The site on this target, a RelE/ParE family toxin from a type II toxin-antitoxin system of Pseudomonadota, poses a problem of mixed chemistry. Its helices set greasy side chains next to acidic and basic ones, so a binder must cover hydrocarbon without stranding a charge.

The target sequence: MPRVDLTHDADDDLEKIFDHLARFDAKNAAAKVREIHRELSVLAQSPMIGRPLSGDIRELLIGKRPHGYTARYRYTRGGIVLILSIRSQRQG

The starting binder, a nanobody: EVQLVESGGGTVQPGGSLRLSCEVSGTEFSDVLAGWDRQAPGKQRELVATISDMLGTLYADSVKGRFAISRDKDKNTVYLEMNNLKPEDTAVYYCDVDSPKRKDKSSRISWGQGTQVTVSS

Predicted structure:
């Protein structure tokens, strides 16, 4: 059964996202954290749904553009899913 | 049906400690995102902390270093240990859970009735 793990960098990204939401979008913070958790949990069952980028790195879009997030992750068949980064989709 | 029962609230002096408990039934406790929210009178509901196997623990800046969220899978219970409490921590605290494995969207997020925490001298 594949596990979904976060790197230290992805943990840092998630903390920054949480802090930003708490400061500037408090009413939606809980819902967005739950959305990230739910969408990343799908990768445990379907690790190949993300768009291929380079090598064994894939990209998963979380939520609705431009207010969602993009997770980049590494997966090789039979291995774990390793979340490398989680970034906001918003561009100015 | 997912059911949540919060307990452990009360009145303490500034600097005091409390431990909140949330007993969860009606769902598999694996892969659940559990958390605590709070709402003070006249204020918006605020996410305090979350825990899951995948994401680990996350805390609001206002409680980092003072609060600790944990869970006991054998007892299906989520805890919030609150230390160095301040008057601004006064609120009703709610436990919540979200299970990504449930197909019924109406049961994705479940809230208990809350437990009152009051910090005053």
């Amino acid at each position: 059964m594949p596990r979904v793990d976060l790197t230290h960098d992805a943990d840092d990204d998630l903390e920054k996202i949480f802090d930003h939401l708490a400061r500037f979008d408090a009413k939606n913070a809980a819902a967005k954290v739950r959305e990230i958790h739910r969408e990343l949990s799908v990768l445990a069952q379907s690790p190949m749904i993300g768009r291929p980028l380079s090598g064994d790195i894939r990209e998963l879009l979380i939520g609705k553009r431009p207010h969602g997030y993009t997770a980049r992750y590494r997966y090789t068949r039979g291995g774990i899913v390793l979340i490398l980064s989680i970034r906001s989709q918003r561009q100015g | 049906e997912v059911q949540l029962v919060e307990s452990g609230g009360g009145t303490v002096q500034p600097g005091g400690s409390l431990r909140l408990s949330c007993e969860v039934s009606g769902t598999e406790f694996s892969d659940v995102l559990a958390g605590w929210d709070r709402q003070a009178p006249g204020k918006q509901r605020e996410l305090v902390a979350t825990i899951s196997d995948m994401l680990g623990t996350l805390y609001a800046d206002s409680v980092k270093g003072r609060f600790a969220i944990s869970r006991d899978k054998d007892k299906n219970t989520v805890y919030l240990e609150m230390n160095n409490l301040k008057p601004e921590d006064t609120a009703v605290y709610y436990c919540d859970v979200d299970s990504p494995k449930r197909k019924d969207k109406s049961s994705r997020i479940s809230w208990g009735q809350g437990t009152q925490v009051t910090v005053s001298s």

Residues are numbered sequentially along each chain, not by an antibody scheme. Every structure and verdict here is computed; none comes from the bench. Each mutant is built on, and compared with, the incumbent, meaning the best design so far.

Where does L58Y belong: predicted stronger binder, weaker binder, or no change?

Prediction: A much weaker binder. In CDR2, the binder's Leu58 rests against the target's Leu14, Glu15 and Phe18. With tyrosine there, no reliable pose emerges, perhaps because a rigid phenol ring cannot fit where leucine does. The starting design remains the incumbent.

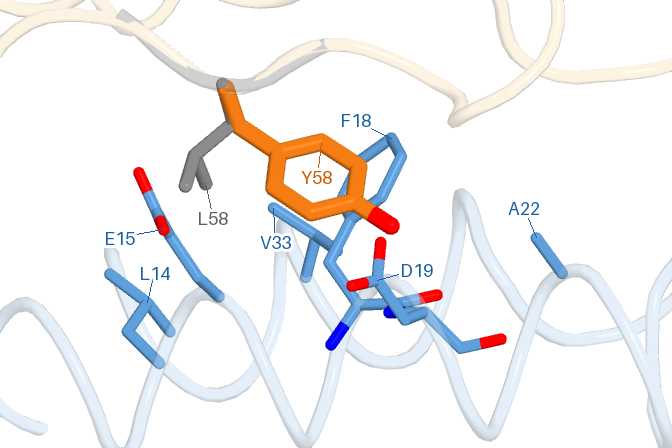
L58Y laid onto the earlier pose near the target's Leu14, Glu15 and Phe18, with the old side chain gray, the new one orange and target residues blue. Throughout, dashed lines are the polar contacts of just the one model drawn; the description keeps to bonds found in a majority of the models.

A colleague expects Y59W+I109K to bind more poorly than the incumbent. Does the prediction agree?

Prediction: Yes, far more poorly. The binder's Tyr59 only grazes the target's Phe18 and Asp19, while Ile109 in CDR3 leans on the target's Arg34. The mutant has no dependable pose. Lysine could repel that arginine, but the bulkier tryptophan may also be responsible.

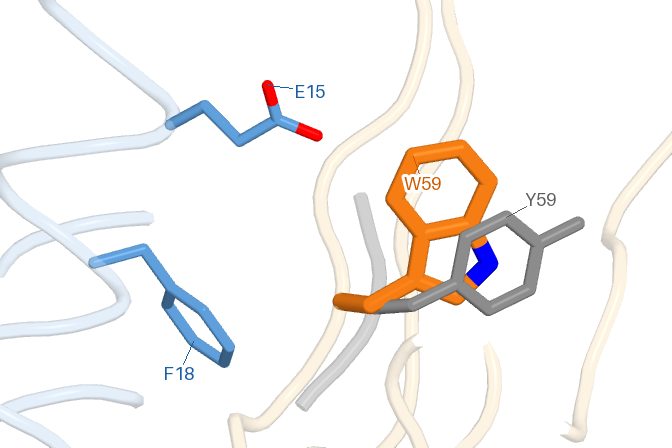
Y59W beside the target's Glu15 and Phe18.

Consider L33V+L58S. Does it raise, lower or preserve predicted binding?

Prediction: It lowers it sharply. The binder's Leu33, in CDR1, covers the target's Val33, Arg34 and His37. Shortening both leucines leaves the docking uncertain, plausibly because too little nonpolar surface remains to meet the helices.

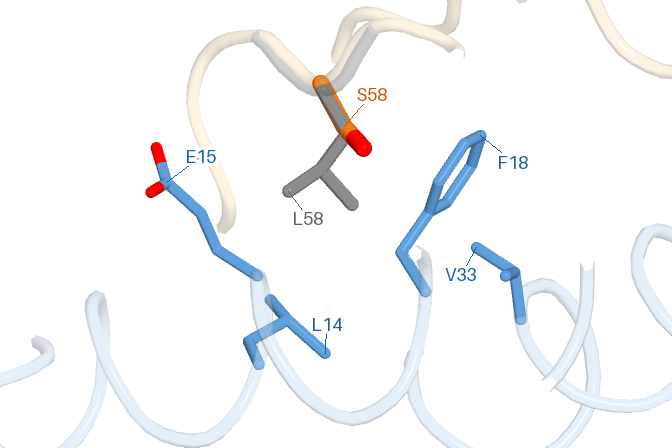
L58S laid onto the earlier pose by the target's Leu14, Glu15, Phe18 and Val33.

Is D98I+R108P expected to hold the target more tightly?

Prediction: Seemingly not; its grip loosens. In CDR3, Asp98 touches the target's Arg34 and forms a salt bridge with Arg38, a residue that the binder's Arg108 approaches despite their like charges. The mutant docks differently, with Ile98 on the target's Val33, Arg34 and His37, and Pro108 on its Arg3. Any relief from repulsion apparently fails to pay for the rearrangement.

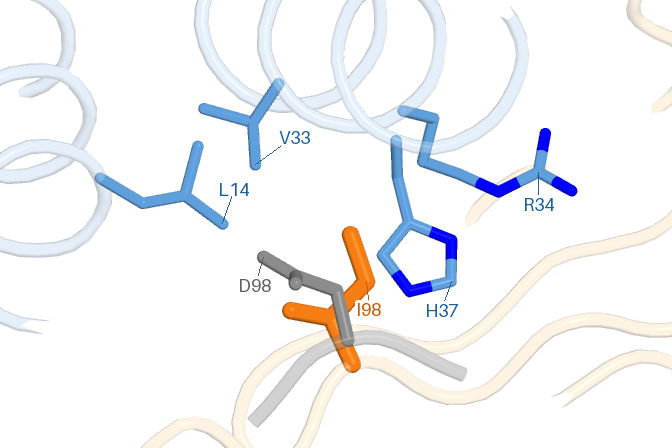
D98I near the target's Val33, Arg34 and His37, with the old binder laid onto the new pose.

How would you characterise the effect of L33Y+S99T on the modelled bound state?

Prediction: It is greatly destabilised. Besides replacing Leu33, this mutant adds a branch to the binder's Ser99, which has a backbone hydrogen bond with the target's Arg38. No convincing complex forms, and either swap could be crowding the helix.

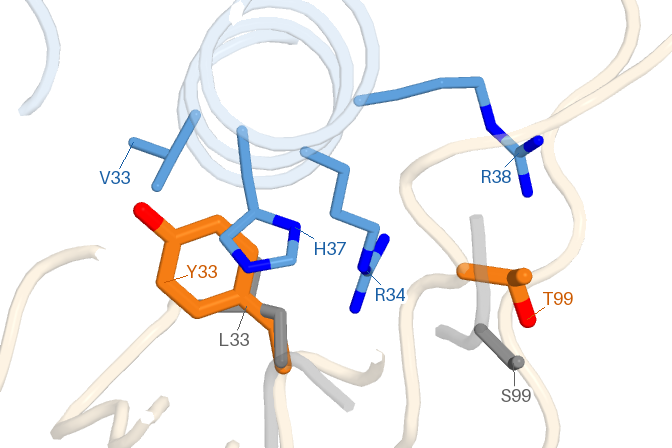
L33Y+S99T laid onto the earlier pose along the target's Val33, Arg34, His37 and Arg38.

Stronger, weaker or unchanged: how is L58F predicted to bind?

Prediction: Far more weakly. Phenylalanine lacks tyrosine's hydroxyl, yet it too gives no trustworthy pose. That suggests the ring itself is the difficulty beside the target's Leu14 and Phe18.

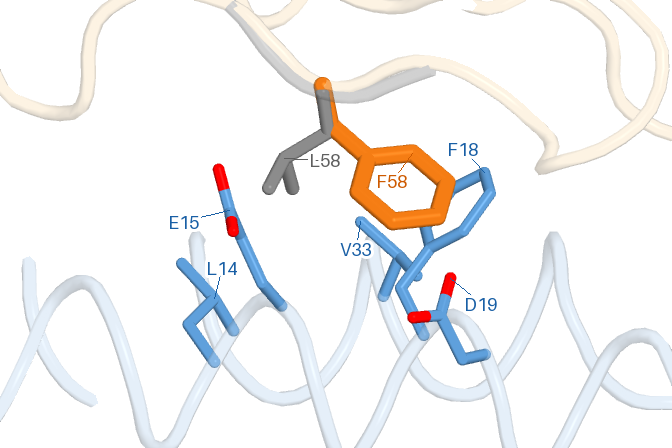
L58F laid onto the earlier pose by the target's Leu14, Glu15 and Phe18.

Is my colleague right to expect poorer binding from S52Y+L58W?

Prediction: Yes, much poorer. The binder's small Ser52, in CDR2, sits against the target's His37 and hydrogen-bonds to it. With large rings at both positions, the binder finds no settled placement. This fits the earlier aromatic swaps at 58, so it says little about Tyr52 alone.

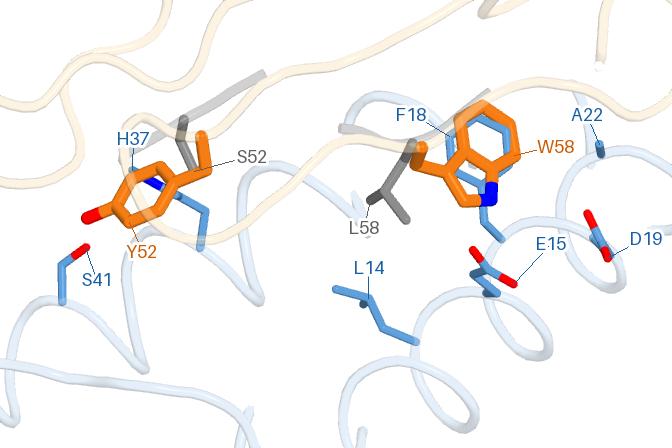
S52Y+L58W laid onto the earlier pose near the target's Leu14, Phe18 and His37.

Take L33R+D98Y. Does computed binding rise, fall or hold?

Prediction: It falls steeply. The mutant puts a positive charge where Leu33 meets the target's Arg34 and removes the acid that pairs with Arg38. Its pose is unresolved; both swaps plausibly suit this basic stretch poorly.

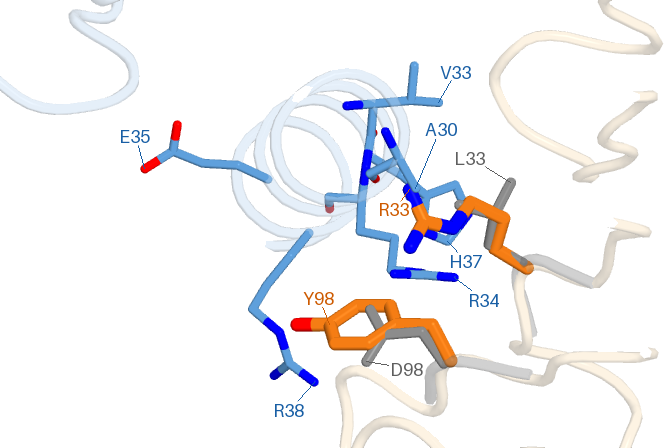
L33R+D98Y laid onto the earlier pose by the target's Arg34, His37 and Arg38.

Does L33P+S52E grip the modelled target more tightly?

Prediction: Seemingly not; its grip is far looser. Both original residues touch the target's His37, and the mutant cannot be placed with confidence. Proline gives up leucine's reach, while glutamate may be too long for serine's spot.

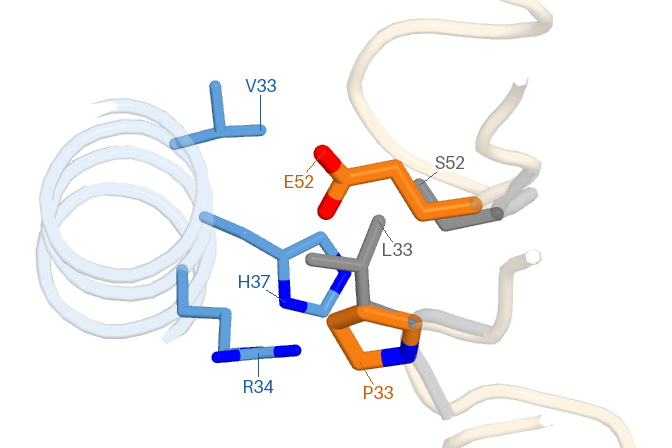
L33P+S52E laid onto the earlier pose beside the target's Val33, Arg34 and His37.

What does S52E+Y59W do to the computed bound state?

Prediction: It destabilises it severely. No credible pose replaces the one in which Ser52 bonds to the target's His37. Each swap has now appeared in two unsuccessful pairs, but neither has been tested alone.

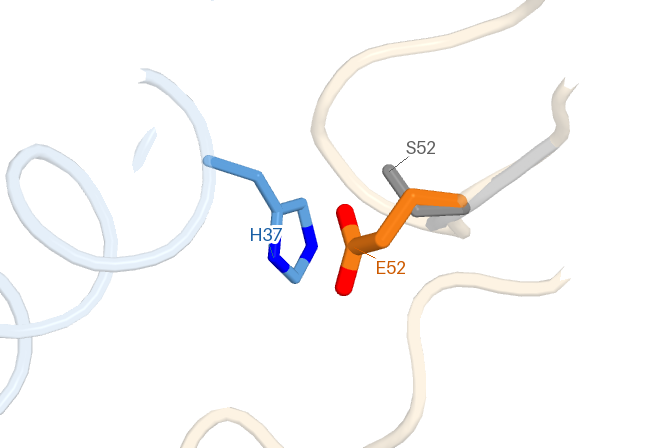
S52E laid onto the earlier pose next to the target's His37.

Sort M54I+R102P into a predicted bin: stronger binder, weaker binder, or no change.

Prediction: A stronger binder. In CDR2, Met54 lies against the target's Val4, His37, Leu40 and Ser41, and isoleucine keeps all but His37. In CDR3, Arg102 only brushes the target's Arg38, and proline makes no lasting contact. The binder also loses Ser52's hydrogen bond and Leu55's contact with the target's Leu6, so the contacts do not explain the gain. Stiffer residues or less positive charge near Arg38 might. Both swaps pass into the new incumbent.

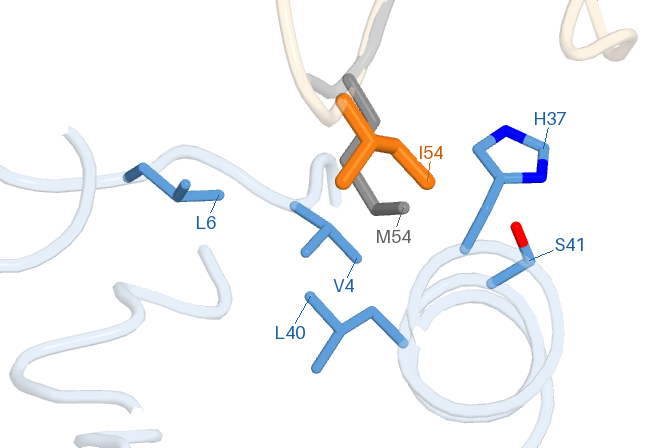
M54I among the target's Val4, Leu6, His37, Leu40 and Ser41.

My colleague thinks D98E will bind more poorly than the incumbent. Is that the forecast?

Prediction: Yes, it binds more poorly. Glutamate keeps aspartate's contact with the target's Arg34 and its salt bridge to Arg38, and now packs against Arg38 too. However, the binder's Pro100 leaves the target's His37. The extra carbon may nudge the loop out of place.

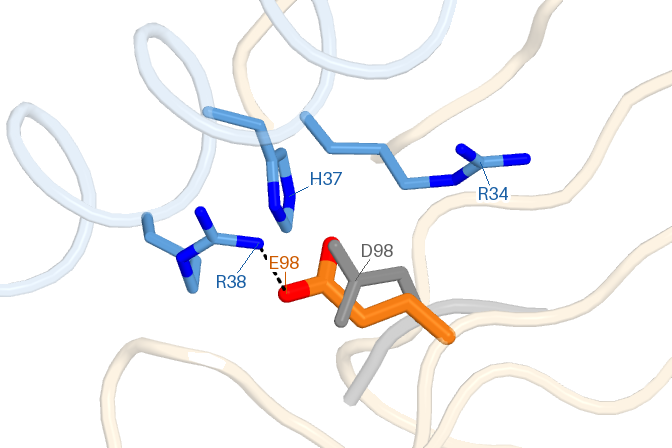
D98E beside the target's Arg34, His37 and Arg38.

Consider K105R. Is predicted binding raised, lowered or preserved?

Prediction: It is raised. Lys105 in CDR3 has no steady partner, whereas arginine forms a salt bridge with the target's Glu39 and lies against Val42. Its longer reach and broad guanidinium group probably anchor the loop. The binder's Ser52 regains its hydrogen bond to the target's His37, Ile54 touches that histidine, and Pro102 meets the target's Ser41. The gain comes even though the binder's Asp96 and Asp98 lose their salt bridges to Arg34 and Arg38. This mutant becomes the incumbent.

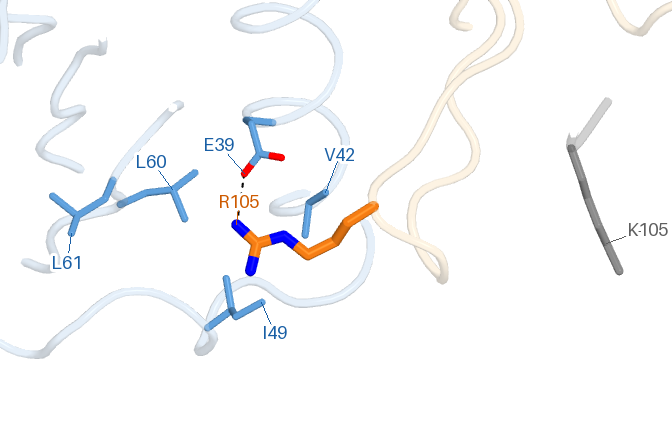
K105R near the target's Glu39 and Val42, with the old binder laid onto the new pose.

Is a tighter hold expected from L33Y+P102R?

Prediction: Seemingly not; the hold weakens greatly. Tyr33 touches the same target residues as leucine, but Arg102 gives up proline's contacts with the target's Ser41 and Gln45. The binder loses Ser52's hydrogen bond and Ser107's contact with the target's Arg38. The salt bridges from Asp96 and Asp98 return, evidently without compensating.

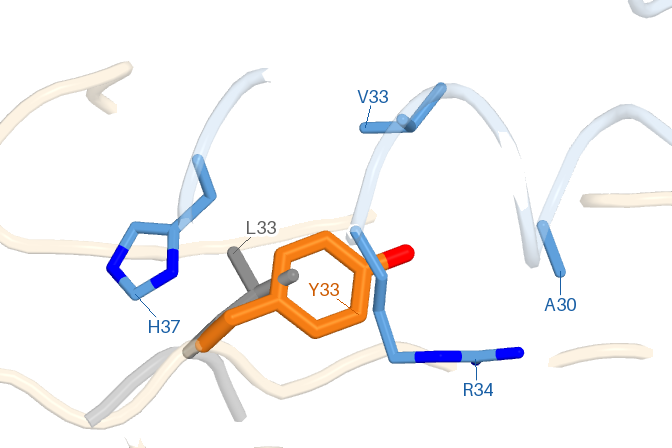
L33Y against the target's Val33, Arg34 and His37.

How would you describe the impact of L58M+P102G on the modelled complex?

Prediction: It is strongly destabilised. Met58 touches the target's Phe18 instead of Leu14 and Glu15, Gly102 has no stable contact, and the binder's Ser52 leaves the target's His37. The binder's Asp37 and Asp96 gain salt bridges to the target's Arg34, yet two more flexible residues may cost too much in fit.

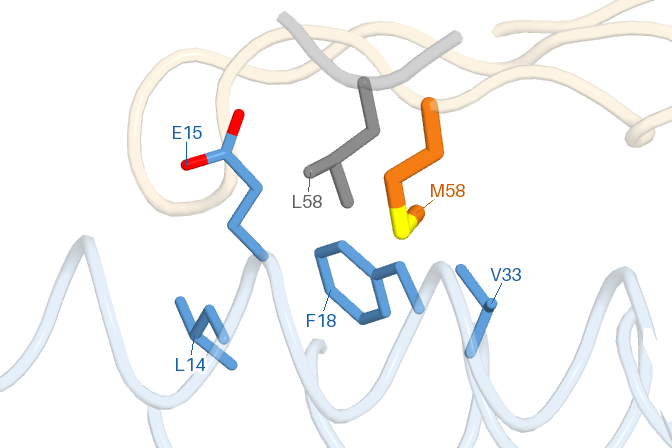
L58M near the target's Leu14, Glu15 and Phe18.

Which predicted bin suits P100F: stronger, weaker or unchanged?

Prediction: Much weaker. Pro100 in CDR3 nestles against the target's His37 and Ser41, but phenylalanine finds no consistent partner. The pose shifts, and the binder's Ser107 leaves the target's Arg38. Proline's compact ring probably both fits the surface and shapes the loop.

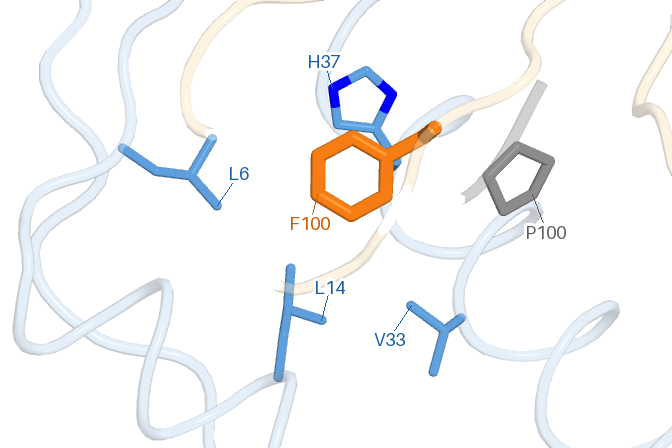
P100F near the target's Leu14, Val33 and His37, with the old binder laid onto the new pose.

Would you share a colleague's expectation that S52G+P102S binds more poorly?

Prediction: Yes, by a wide margin. Glycine lacks the hydroxyl that bonds to the target's His37, and Ser102 only skims its Gln45. The binder's Leu33 slips off the target's Val33 and Ile54 off His37, although Asp37 and Asp96 again pair with the target's Arg34. Every loss of Pro102 has come with another swap, so its own share is uncertain.

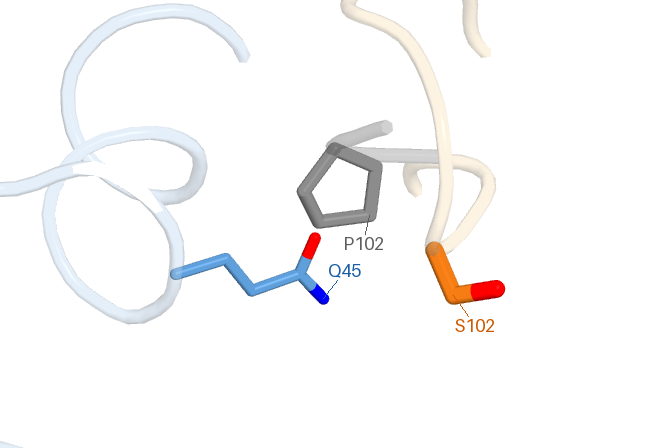
P102S by the target's Gln45, with the old binder laid onto the new pose.

Take I109L. Does it lift, reduce or maintain computed binding?

Prediction: It reduces it. Leucine still rests on the target's Arg34, and the binder's Asp98 recovers its bridge to Arg38. But Ile54 loses the target's His37, and Pro102 loses Ser41 and Gln45. Isoleucine's branching near the backbone may help position CDR3.

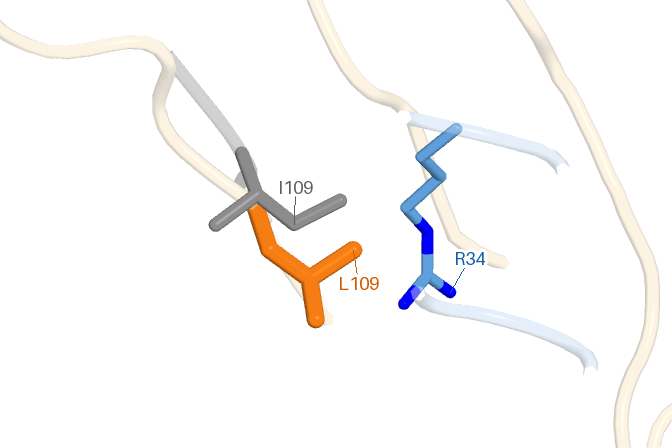
I109L beside the target's Arg34.

Is R105H predicted to hold on more tightly?

Prediction: Seemingly not; its grip slackens. Histidine, shorter and mostly neutral, keeps neither arginine's bridge to the target's Glu39 nor its contact with Val42. The binder's Pro100 and Pro102 also leave the target's Ser41, and Ser107 leaves Arg38, while Asp96 regains Arg34. Together with the lysine result, this points to arginine as a loop anchor.

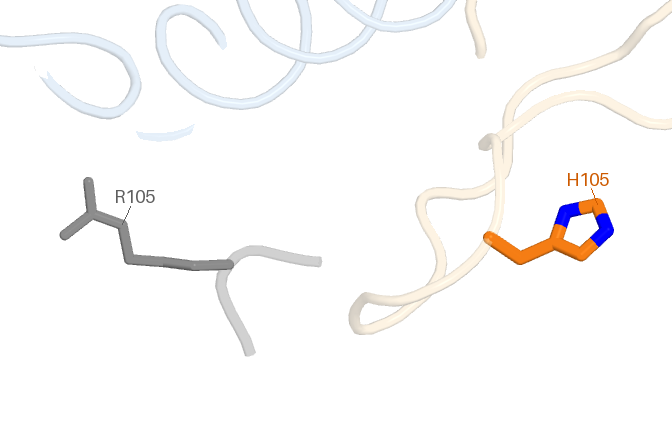
R105H, with the old binder laid onto the new pose and no target residue close enough to draw.

The best design overall carries M54I+R102P+K105R. It has a confidently modelled interface and is predicted to bind far better than the start.

Its sequence: EVQLVESGGGTVQPGGSLRLSCEVSGTEFSDVLAGWDRQAPGKQRELVATISDILGTLYADSVKGRFAISRDKDKNTVYLEMNNLKPEDTAVYYCDVDSPKPKDRSSRISWGQGTQVTVSS

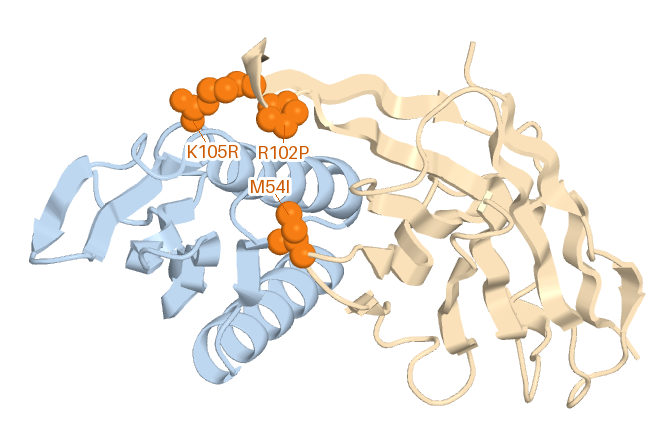
The whole final complex, with the target pale blue, the binder pale orange and the changed side chains as orange spheres.

What does this target want from a binder? The predictions favor close, mostly aliphatic packing around the target's His37, supplied by the binder's Leu33, Ile54, Leu55 and Pro100, with a small hydrogen-bonding serine at 52. They favor leucine at 58 against the target's Leu14 and Glu15, and isoleucine at 109 against Arg34. Further along that helix, they favor arginine at 105 for the target's Glu39 and Val42 and, less certainly, proline at 102 for Ser41 and Gln45. The binder's framework contributes Leu47 on the target's Phe18 and Ala30, and Lys64 paired with Asp19, though neither was varied.

The predictions disfavor aromatic rings at binder positions 58 and 100, lengthening Asp98, and the mutants that replace Leu33 or Ser52, although those always carry a second swap. They also give no reason to chase salt bridges to the target's Arg34 and Arg38 at the expense of packing, since several designs that regain them fare worse.